Mutating a minibinder against a Burkholderia FGGY carbohydrate kinase

The target, possibly a single domain of the kinase: MLADRLPPARRGLHRYRTAAGGGYYTMAAMQNVGIALEAVRGWLGYPGWPAAYDDAFAQPPSERLCFLPYLTGERSPWMNPDARGGWLGLGLGDTRGAMMRAAFEGVAFALRAGLDAIRDANPADPVTTLRLAGGGSVDPRWRQLLADALGASLDAVDCPNAATRGAALLAGVSVGHWREDALRTLAPAASPVAAPRDDRALAARHARFVDLYARTDAWFTTGV

The starting binder: KRYYLLLIADHGNAFIISAESEEDLFLQLYVLAALFEEDDDDDSDDDFFEFLDALDDFVESNDDDDDEITPSEFYRMYLRFRRRRRR

Computed backbone of the complex, before any changes:
Amino acid sequence: MLADRLPPARRGLHRYRTAAGGGYYTMAAMQNVGIALEAVRGWLGYPGWPAAYDDAFAQPPSERLCFLPYLTGERSPWMNPDARGGWLGLGLGDTRGAMMRAAFEGVAFALRAGLDAIRDANPADPVTTLRLAGGGSVDPRWRQLLADALGASLDAVDCPNAATRGAALLAGVSVGHWREDALRTLAPAASPVAAPRDDRALAARHARFVDLYARTDAWFTTGV
Amino acid sequence: KRYYLLLIADHGNAFIISAESEEDLFLQLYVLAALFEEDDDDDSDDDFFEFLDALDDFVESNDDDDDEITPSEFYRMYLRFRRRRRR
Repeated sequence: MLADRLPPARRGLHRYRTAAGGGYYTMAAMQNVGIALEAVRGWLGYPGWPAAYDDAFAQPPSERLCFLPYLTGERSPWMNPDARGGWLGLGLGDTRGAMMRAAFEGVAFALRAGLDAIRDANPADPVTTLRLAGGGSVDPRWRQLLADALGASLDAVDCPNAATRGAALLAGVSVGHWREDALRTLAPAASPVAAPRDDRALAARHARFVDLYARTDAWFTTGV
Repeated sequence: KRYYLLLIADHGNAFIISAESEEDLFLQLYVLAALFEEDDDDDSDDDFFEFLDALDDFVESNDDDDDEITPSEFYRMYLRFRRRRRR
């Protein structure tokens, strides 16, 4: 009875004990991040990411425009496979760039919802720093929006071989307890790439996003 | 003290993972990267998400156990789950 207890079960969060030290993993899993942004870029007719980023960040965001990014449903934290997406709040003055910016913001807010579930599960830890990994996270404007929306600093991980190392771990697993200490590497270098800013307008758009999902959740699930 | 990582994977999914050490965090990152970077069938995402749900049920039913799931055991549990679900 010396091991730390797992946190209580929470909808939209996965948790399990680690082998060493009585620790545990927690995980939030979110859909519709890179694929939602790619769909929107294609729908809006941008030929590539430089054009989409330039247009989305060249002008002020549309104050009332929200994008729900849940094009294939959502897992953490909503666990609603019937959720879908779209823009709500379009006015005649909204531009293609405003629609693209709303899509970036909508995806960032969906990630914020997953992070907030983790924060709610351990309220003593405000989670002010995240490591950042993966190919969808390199543009500095996206990184800054993520930091602002998440309310957390981002330290980008220099791990170009993560999938190869993972594949090597998976190949060597056949012998039960492969030697985790022999397969351990020094943590990859991480570099600060963004710090959160106090952006009241973004916070207001986040609140509208949260309200929009809450009002549309039942609409998606019943088909009425 | 916990460590947190946001992974934005190539298949349009993202994960936020946390652990008590950076070593455990990065081992889990390597497993996820391998599972989602290797795009060898179309329903692997659905199988993985269903596995996570089954893992939640297993963990809930064994709350008094000292069950430990290392990164390697996580991977093996997933492979067994996926094999059972092949039909």

The binder's two strands pair with target strands around R131–A133 and T26–M30. Its first helix reaches the target's A162 and L169, its second covers H14 and Y16, and its third meets L170 and V173. All structures and outcomes here are computed predictions, plausible but untested by experiment. Mutations are in the binder, and each mutant is compared with the parent, the best design so far.

Is the target predicted to be bound less tightly after R2L/F15M/V59D? Yes, less tightly. In the binder, loop residue L2 loses arginine's hydrogen bond to the backbone of target Y24, and D59 in the second helix gives up valine's packing on target Y16. M15, on the second strand, still covers the target's M27 and A29. The losses may explain the result, though neither is tested alone.

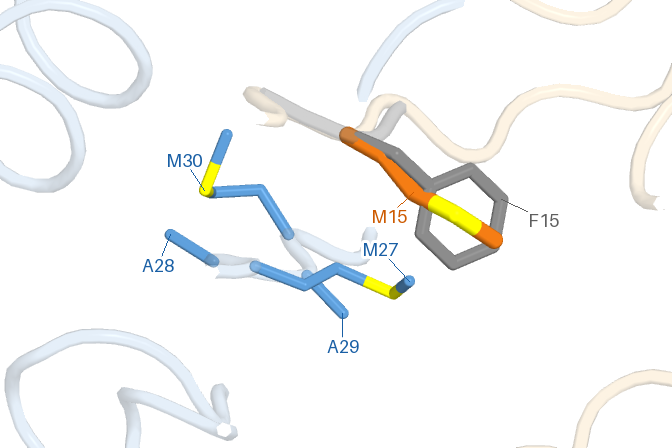
F15M beside target M27, A29 and M30, with the old side chain gray, the new one orange and target residues blue. Each close-up shows one of several predicted models, with close polar atoms joined by dashes; the text goes by what most predictions agree on, which may be fewer bonds.

Is the binder improved by E37P/D67E/F74M? It appears not; predicted binding is about the same. The binder's M74, in the third helix, keeps contact with target Y16 and adds Y25. In its loops, P37 only grazes target A163, where glutamate packed, and position 67 remains marginal. Small gains and losses may cancel, and the parent stays.

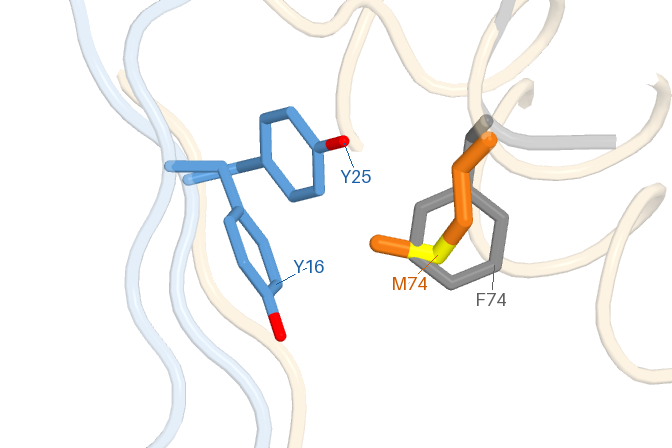
F74M with target Y16 and Y25.

Is modelled binding enhanced in the Y4N/L7I/D56L mutant? No, it is diminished. The binder's Y4, on the first strand, lies against target I118, D125, V127 and L130 and hydrogen-bonds to D125. Asparagine keeps only V127 and the backbone pairing with target R131. Binder I7 draws away from target A133, and leucine at 56 cannot make aspartate's hydrogen bond to target H14. Any of these could contribute.

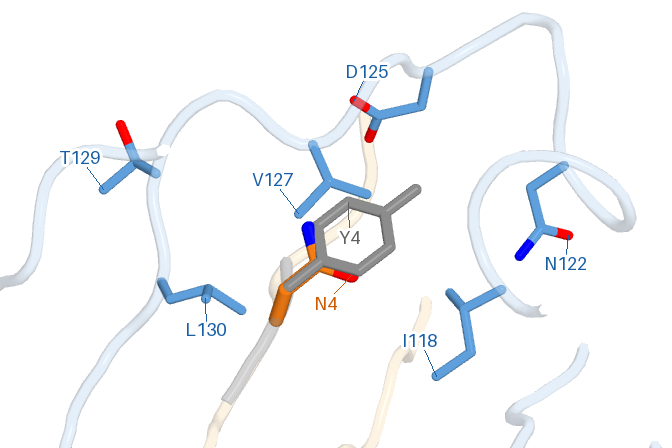
Y4N with target I118, D125, V127 and L130.

Is L6M/D56I/E68L likely to strengthen binding? No, it is predicted to weaken it. The binder's M6 keeps the first strand's contacts with target L111 and L132 and also reaches L150, while loop residue 68 shifts from target A19 to R17. Binder I56 packs on target H14 but cannot hydrogen-bond to it, a plausible cost.

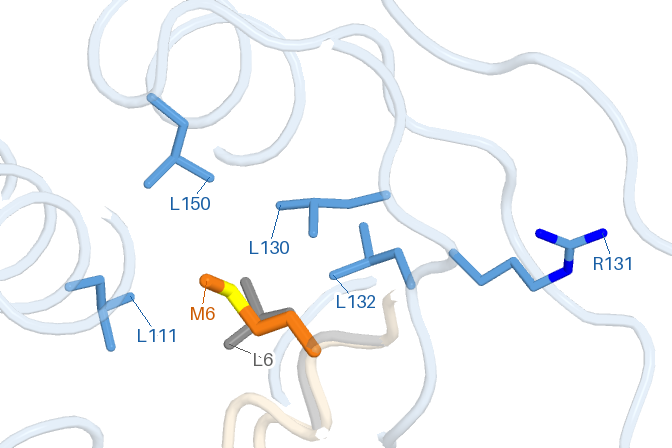
L6M with target L111, L132 and L150.

Should the Y4L/L5Q/Y75I mutant be expected to bind worse than the parent? Yes, worse. Like asparagine, leucine at binder position 4 retains target V127 but loses I118, L130 and D125, suggesting that greasiness cannot replace tyrosine's reach and hydroxyl. Binder Q5 still rests on target R131. I75, in the binder's third helix, adds target V173 and W178 to L170 without rescuing the mutant.

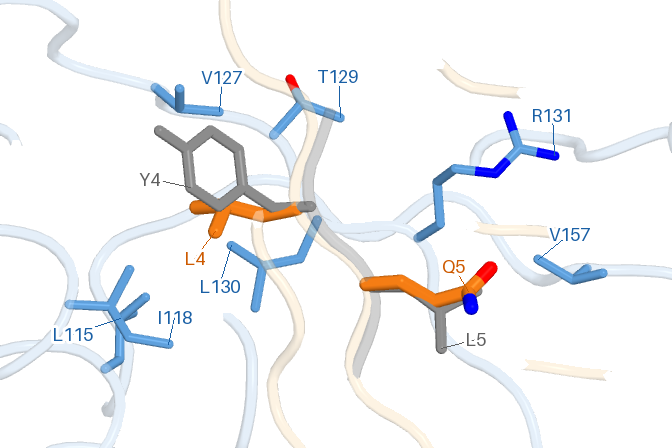
Y4L and L5Q with target I118, V127, L130 and R131.

Is E23Q/L52F/E68L predicted to be better, worse or tied? Worse. In the binder's first helix, Q23 moves from target R184 to L183, and in the second, F52 adds target R75 to H14 and M27. Binder L68 trades target A19 for L6 and R17. These contacts offer no clear explanation, although removing two negative charges near target arginines may matter.

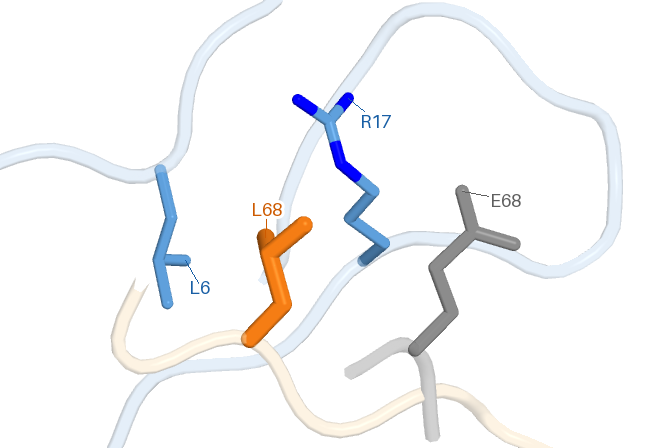
E68L with target L6 and R17, the old binder overlaid on the new pose.

Will the target be held less tightly in the model after G12W/L52H/E68Q? Yes, less tightly. The binder's G12 begins the second strand, with backbone hydrogen bonds to target N32 and V33. Tryptophan gains packing on target I35 but loses the N32 bond, perhaps because this spot suits glycine's flexibility. Binder H52 leaves target H14 and M27 for Y16, and Q68 leaves target A19 for R17.

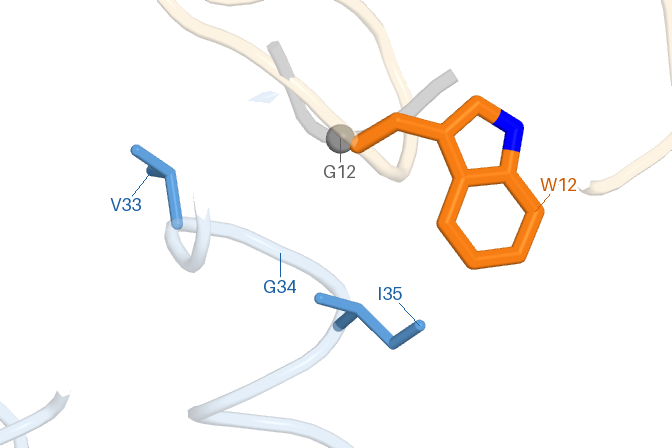
G12W with target V33, G34 and I35.

Does I16L/E22N/S72V improve the binder? It appears so; predicted binding is stronger, and this mutant becomes the parent. The binder's L16, on the second strand, keeps target M30, L115 and I118 and adds G114 and L130. Leucine branches farther from the backbone than isoleucine and may fit this hydrophobic pocket better. Binder N22, in the first helix, replaces a salt bridge to target R131 with a hydrogen bond. V72, in the third, keeps target V173 and exchanges W178 for E180. The credit cannot be divided among them.

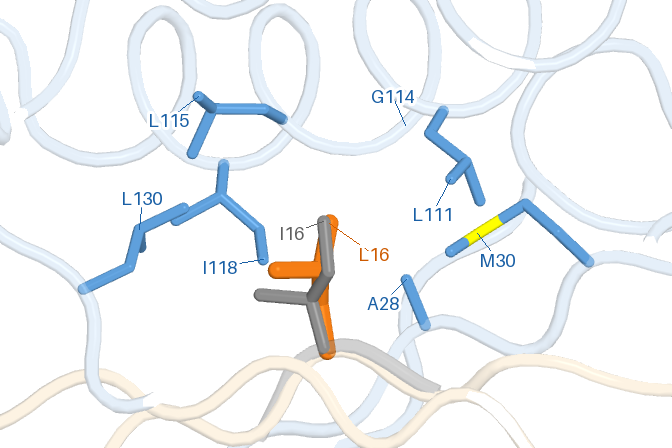
I16L with target M30, G114, L115, I118 and L130.

Does the Q28M/L29F/R80E mutant show enhanced binding in the model? Yes, enhanced, and it is carried forward as the parent. In the binder's first helix, F29 extends from target A133 to C159 and A162, small residues that plausibly leave room for a ring. Binder M28 packs on target Y25 as glutamine did, and position 80 has no lasting contact before or after. Binder I8 and H11 also gain hydrogen bonds to target G135 and E38, respectively, so the benefit may be partly indirect.

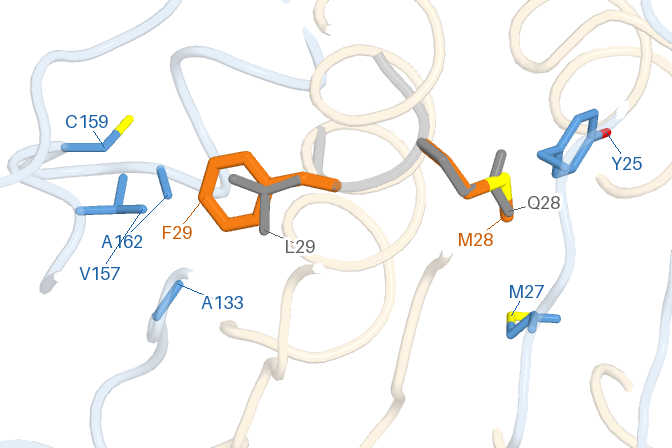
L29F and Q28M with target Y25, A133, C159 and A162.

Is tighter binding likely with L32Q/F48Y/D56E? No, it is predicted to be much weaker. The binder's L32 and F48, on its first and second helices, both pack on target M27. Glutamine puts a polar group against that methionine, and tyrosine scarcely reaches it. Binder E56 keeps the hydrogen bond to target H14 and touches A9, but loses the parent's bond to Y16. Poorer hydrophobic cover for target M27 may be part of the cost.

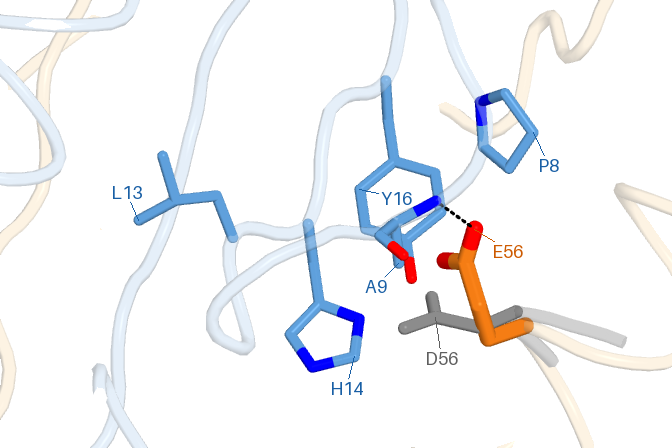
D56E with target A9, H14 and Y16.

Would L6D/D24Y/D67R be expected to bind worse than the parent? Yes, far worse. The binder's D6 forms a salt bridge with target R131 but abandons the packing on L111 and L132 and the backbone pairing with R131 and A133. A charge at this hydrophobic position probably unsettles the strand. Binder Y24, in the first helix, loses aspartate's hydrogen bond to target T18, while R67 stays peripheral.

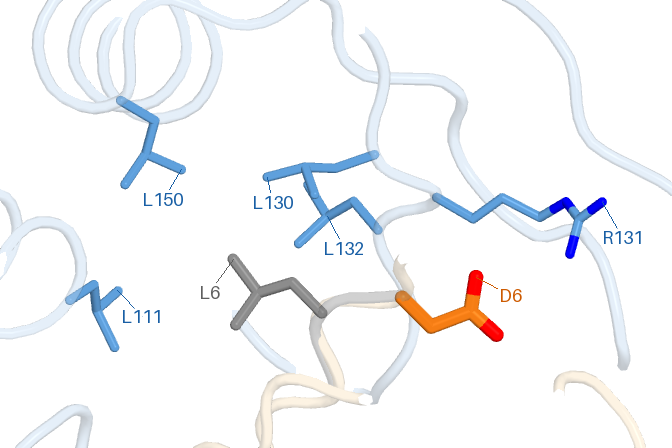
L6D with target L111, R131 and L132.

Which describes the prediction for D10N/A14L/Y30E: better, worse or a tie? Worse, by a large margin. The binder's Y30, in the first helix, packs on target C159, G166 and L169 and hydrogen-bonds to the backbone of L186. Glutamate keeps only G166 of these, and a new salt bridge to target R165 seems poor compensation. Binder N10 preserves its loop contacts. L14, on the second strand, adds target G34 and L111, though its bulk could also be a burden.

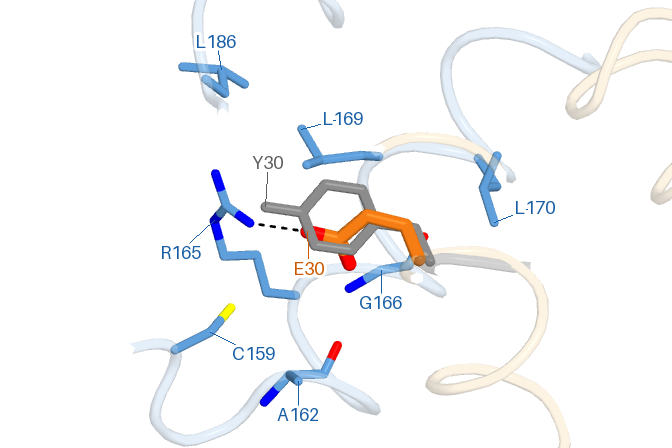
Y30E with target C159, R165, G166, L169 and L186.

Is the predicted grip on the target looser after Y4S/F15L/L55W? Yes, much looser. Serine at binder position 4 retains only the backbone pairing with target R131, and binder L15 keeps target A29 but loses M27. Both changes remove an aromatic ring from the strands, probably leaving hydrophobic surface uncovered. Binder W55, in the second helix, stays on target Y16 and adds a hydrogen bond to the backbone of R15.

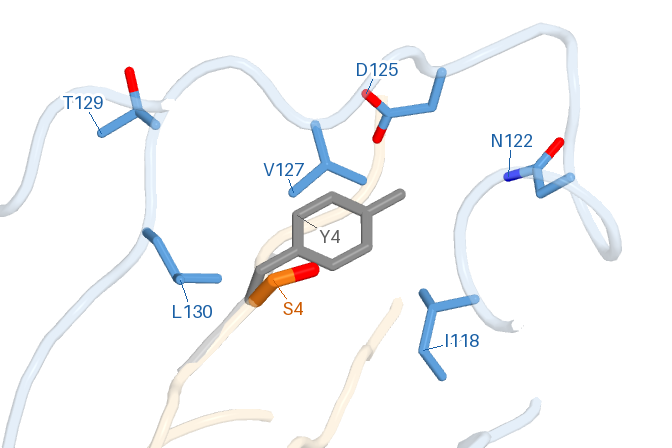
Y4S with target I118, D125, V127 and L130.

Is the binder made better by I17L/A19Y/N22D? It appears not; predicted binding worsens. On the binder's second strand, L17 and Y19 turn glancing contacts into packing on target M27 and Y25, and binder D22 restores a salt bridge to target R131. These apparent gains do not explain the decline. Hydrogen bonds lost elsewhere, including those from binder I8 to target G135 and binder H11 to target E38, may contribute.

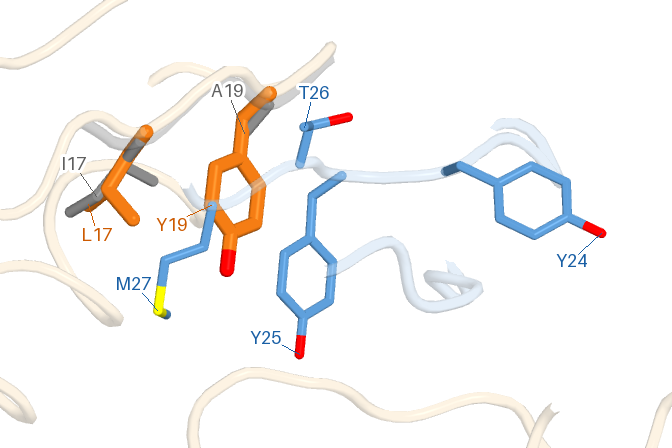
A19Y and I17L with target Y24, Y25, T26 and M27.

Is predicted binding enhanced by L7Y/F29Y/E37D? No, it is essentially unaltered, and the parent stays. Binder Y7 adds target G134 to A133, and binder Y29 adds target V157 and P188 to phenylalanine's contacts. The shorter D37 in the binder's loop loses glutamate's packing on target G134 and its hydrogen bond to the backbone of G135. The larger rings seem tolerated, with any gain perhaps offset by that loss.

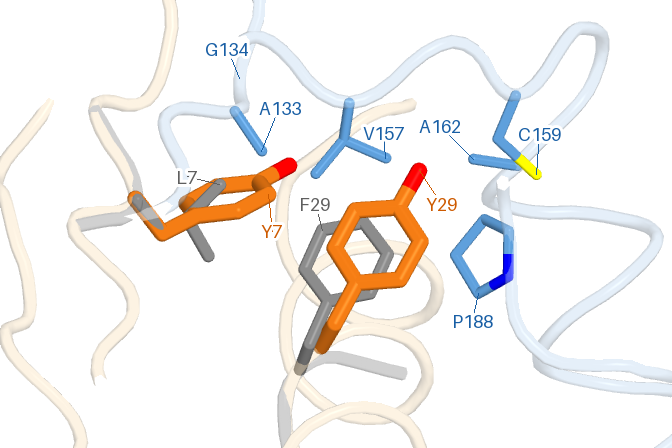
F29Y and L7Y with target A133, G134, V157, C159, A162 and P188.

The best design overall carries I16L/E22N/Q28M/L29F/S72V/R80E and is predicted to bind better than the starting binder, with a confidently modelled interface.

Its sequence: KRYYLLLIADHGNAFLISAESNEDLFLMFYVLAALFEEDDDDDSDDDFFEFLDALDDFVESNDDDDDEITPVEFYRMYLEFRRRRRR

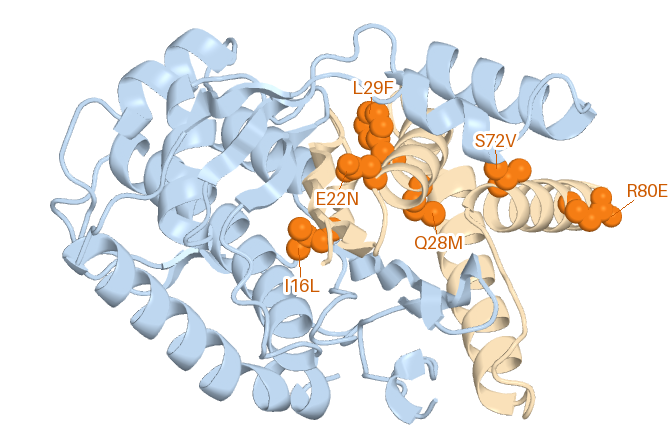
The whole final complex, with the target pale blue, the binder pale orange and side chains that differ from the start as orange spheres.

Because mutations come in groups, what this target wants is inferred from patterns. The predictions favor a binder with both strands paired to the target and anchored by hydrophobic side chains. That means tyrosine at binder position 4 for target I118, D125 and L130, leucine at 6 for target L111 and L132, phenylalanine at 15 for target M27 and A29, and leucine at 16 for the target's M30 and L115 pocket. Glycine is favored at binder position 12.

On the binder's helices, they favor an aromatic ring at 29 over target A133, C159 and A162, tyrosine at 30 beside target L169, and nonpolar residues at 32, 48 and 52 around target M27. Aspartate at binder position 56 suits target H14 and Y16, and every mutant replacing it, or the binder's E68, fares worse. Binder positions 37 and 74 look more forgiving. The predictions argue against shrinking the binder's Y4, trading the packing at its positions 6 or 30 for a salt bridge, and assuming that extra contacts alone make a better design.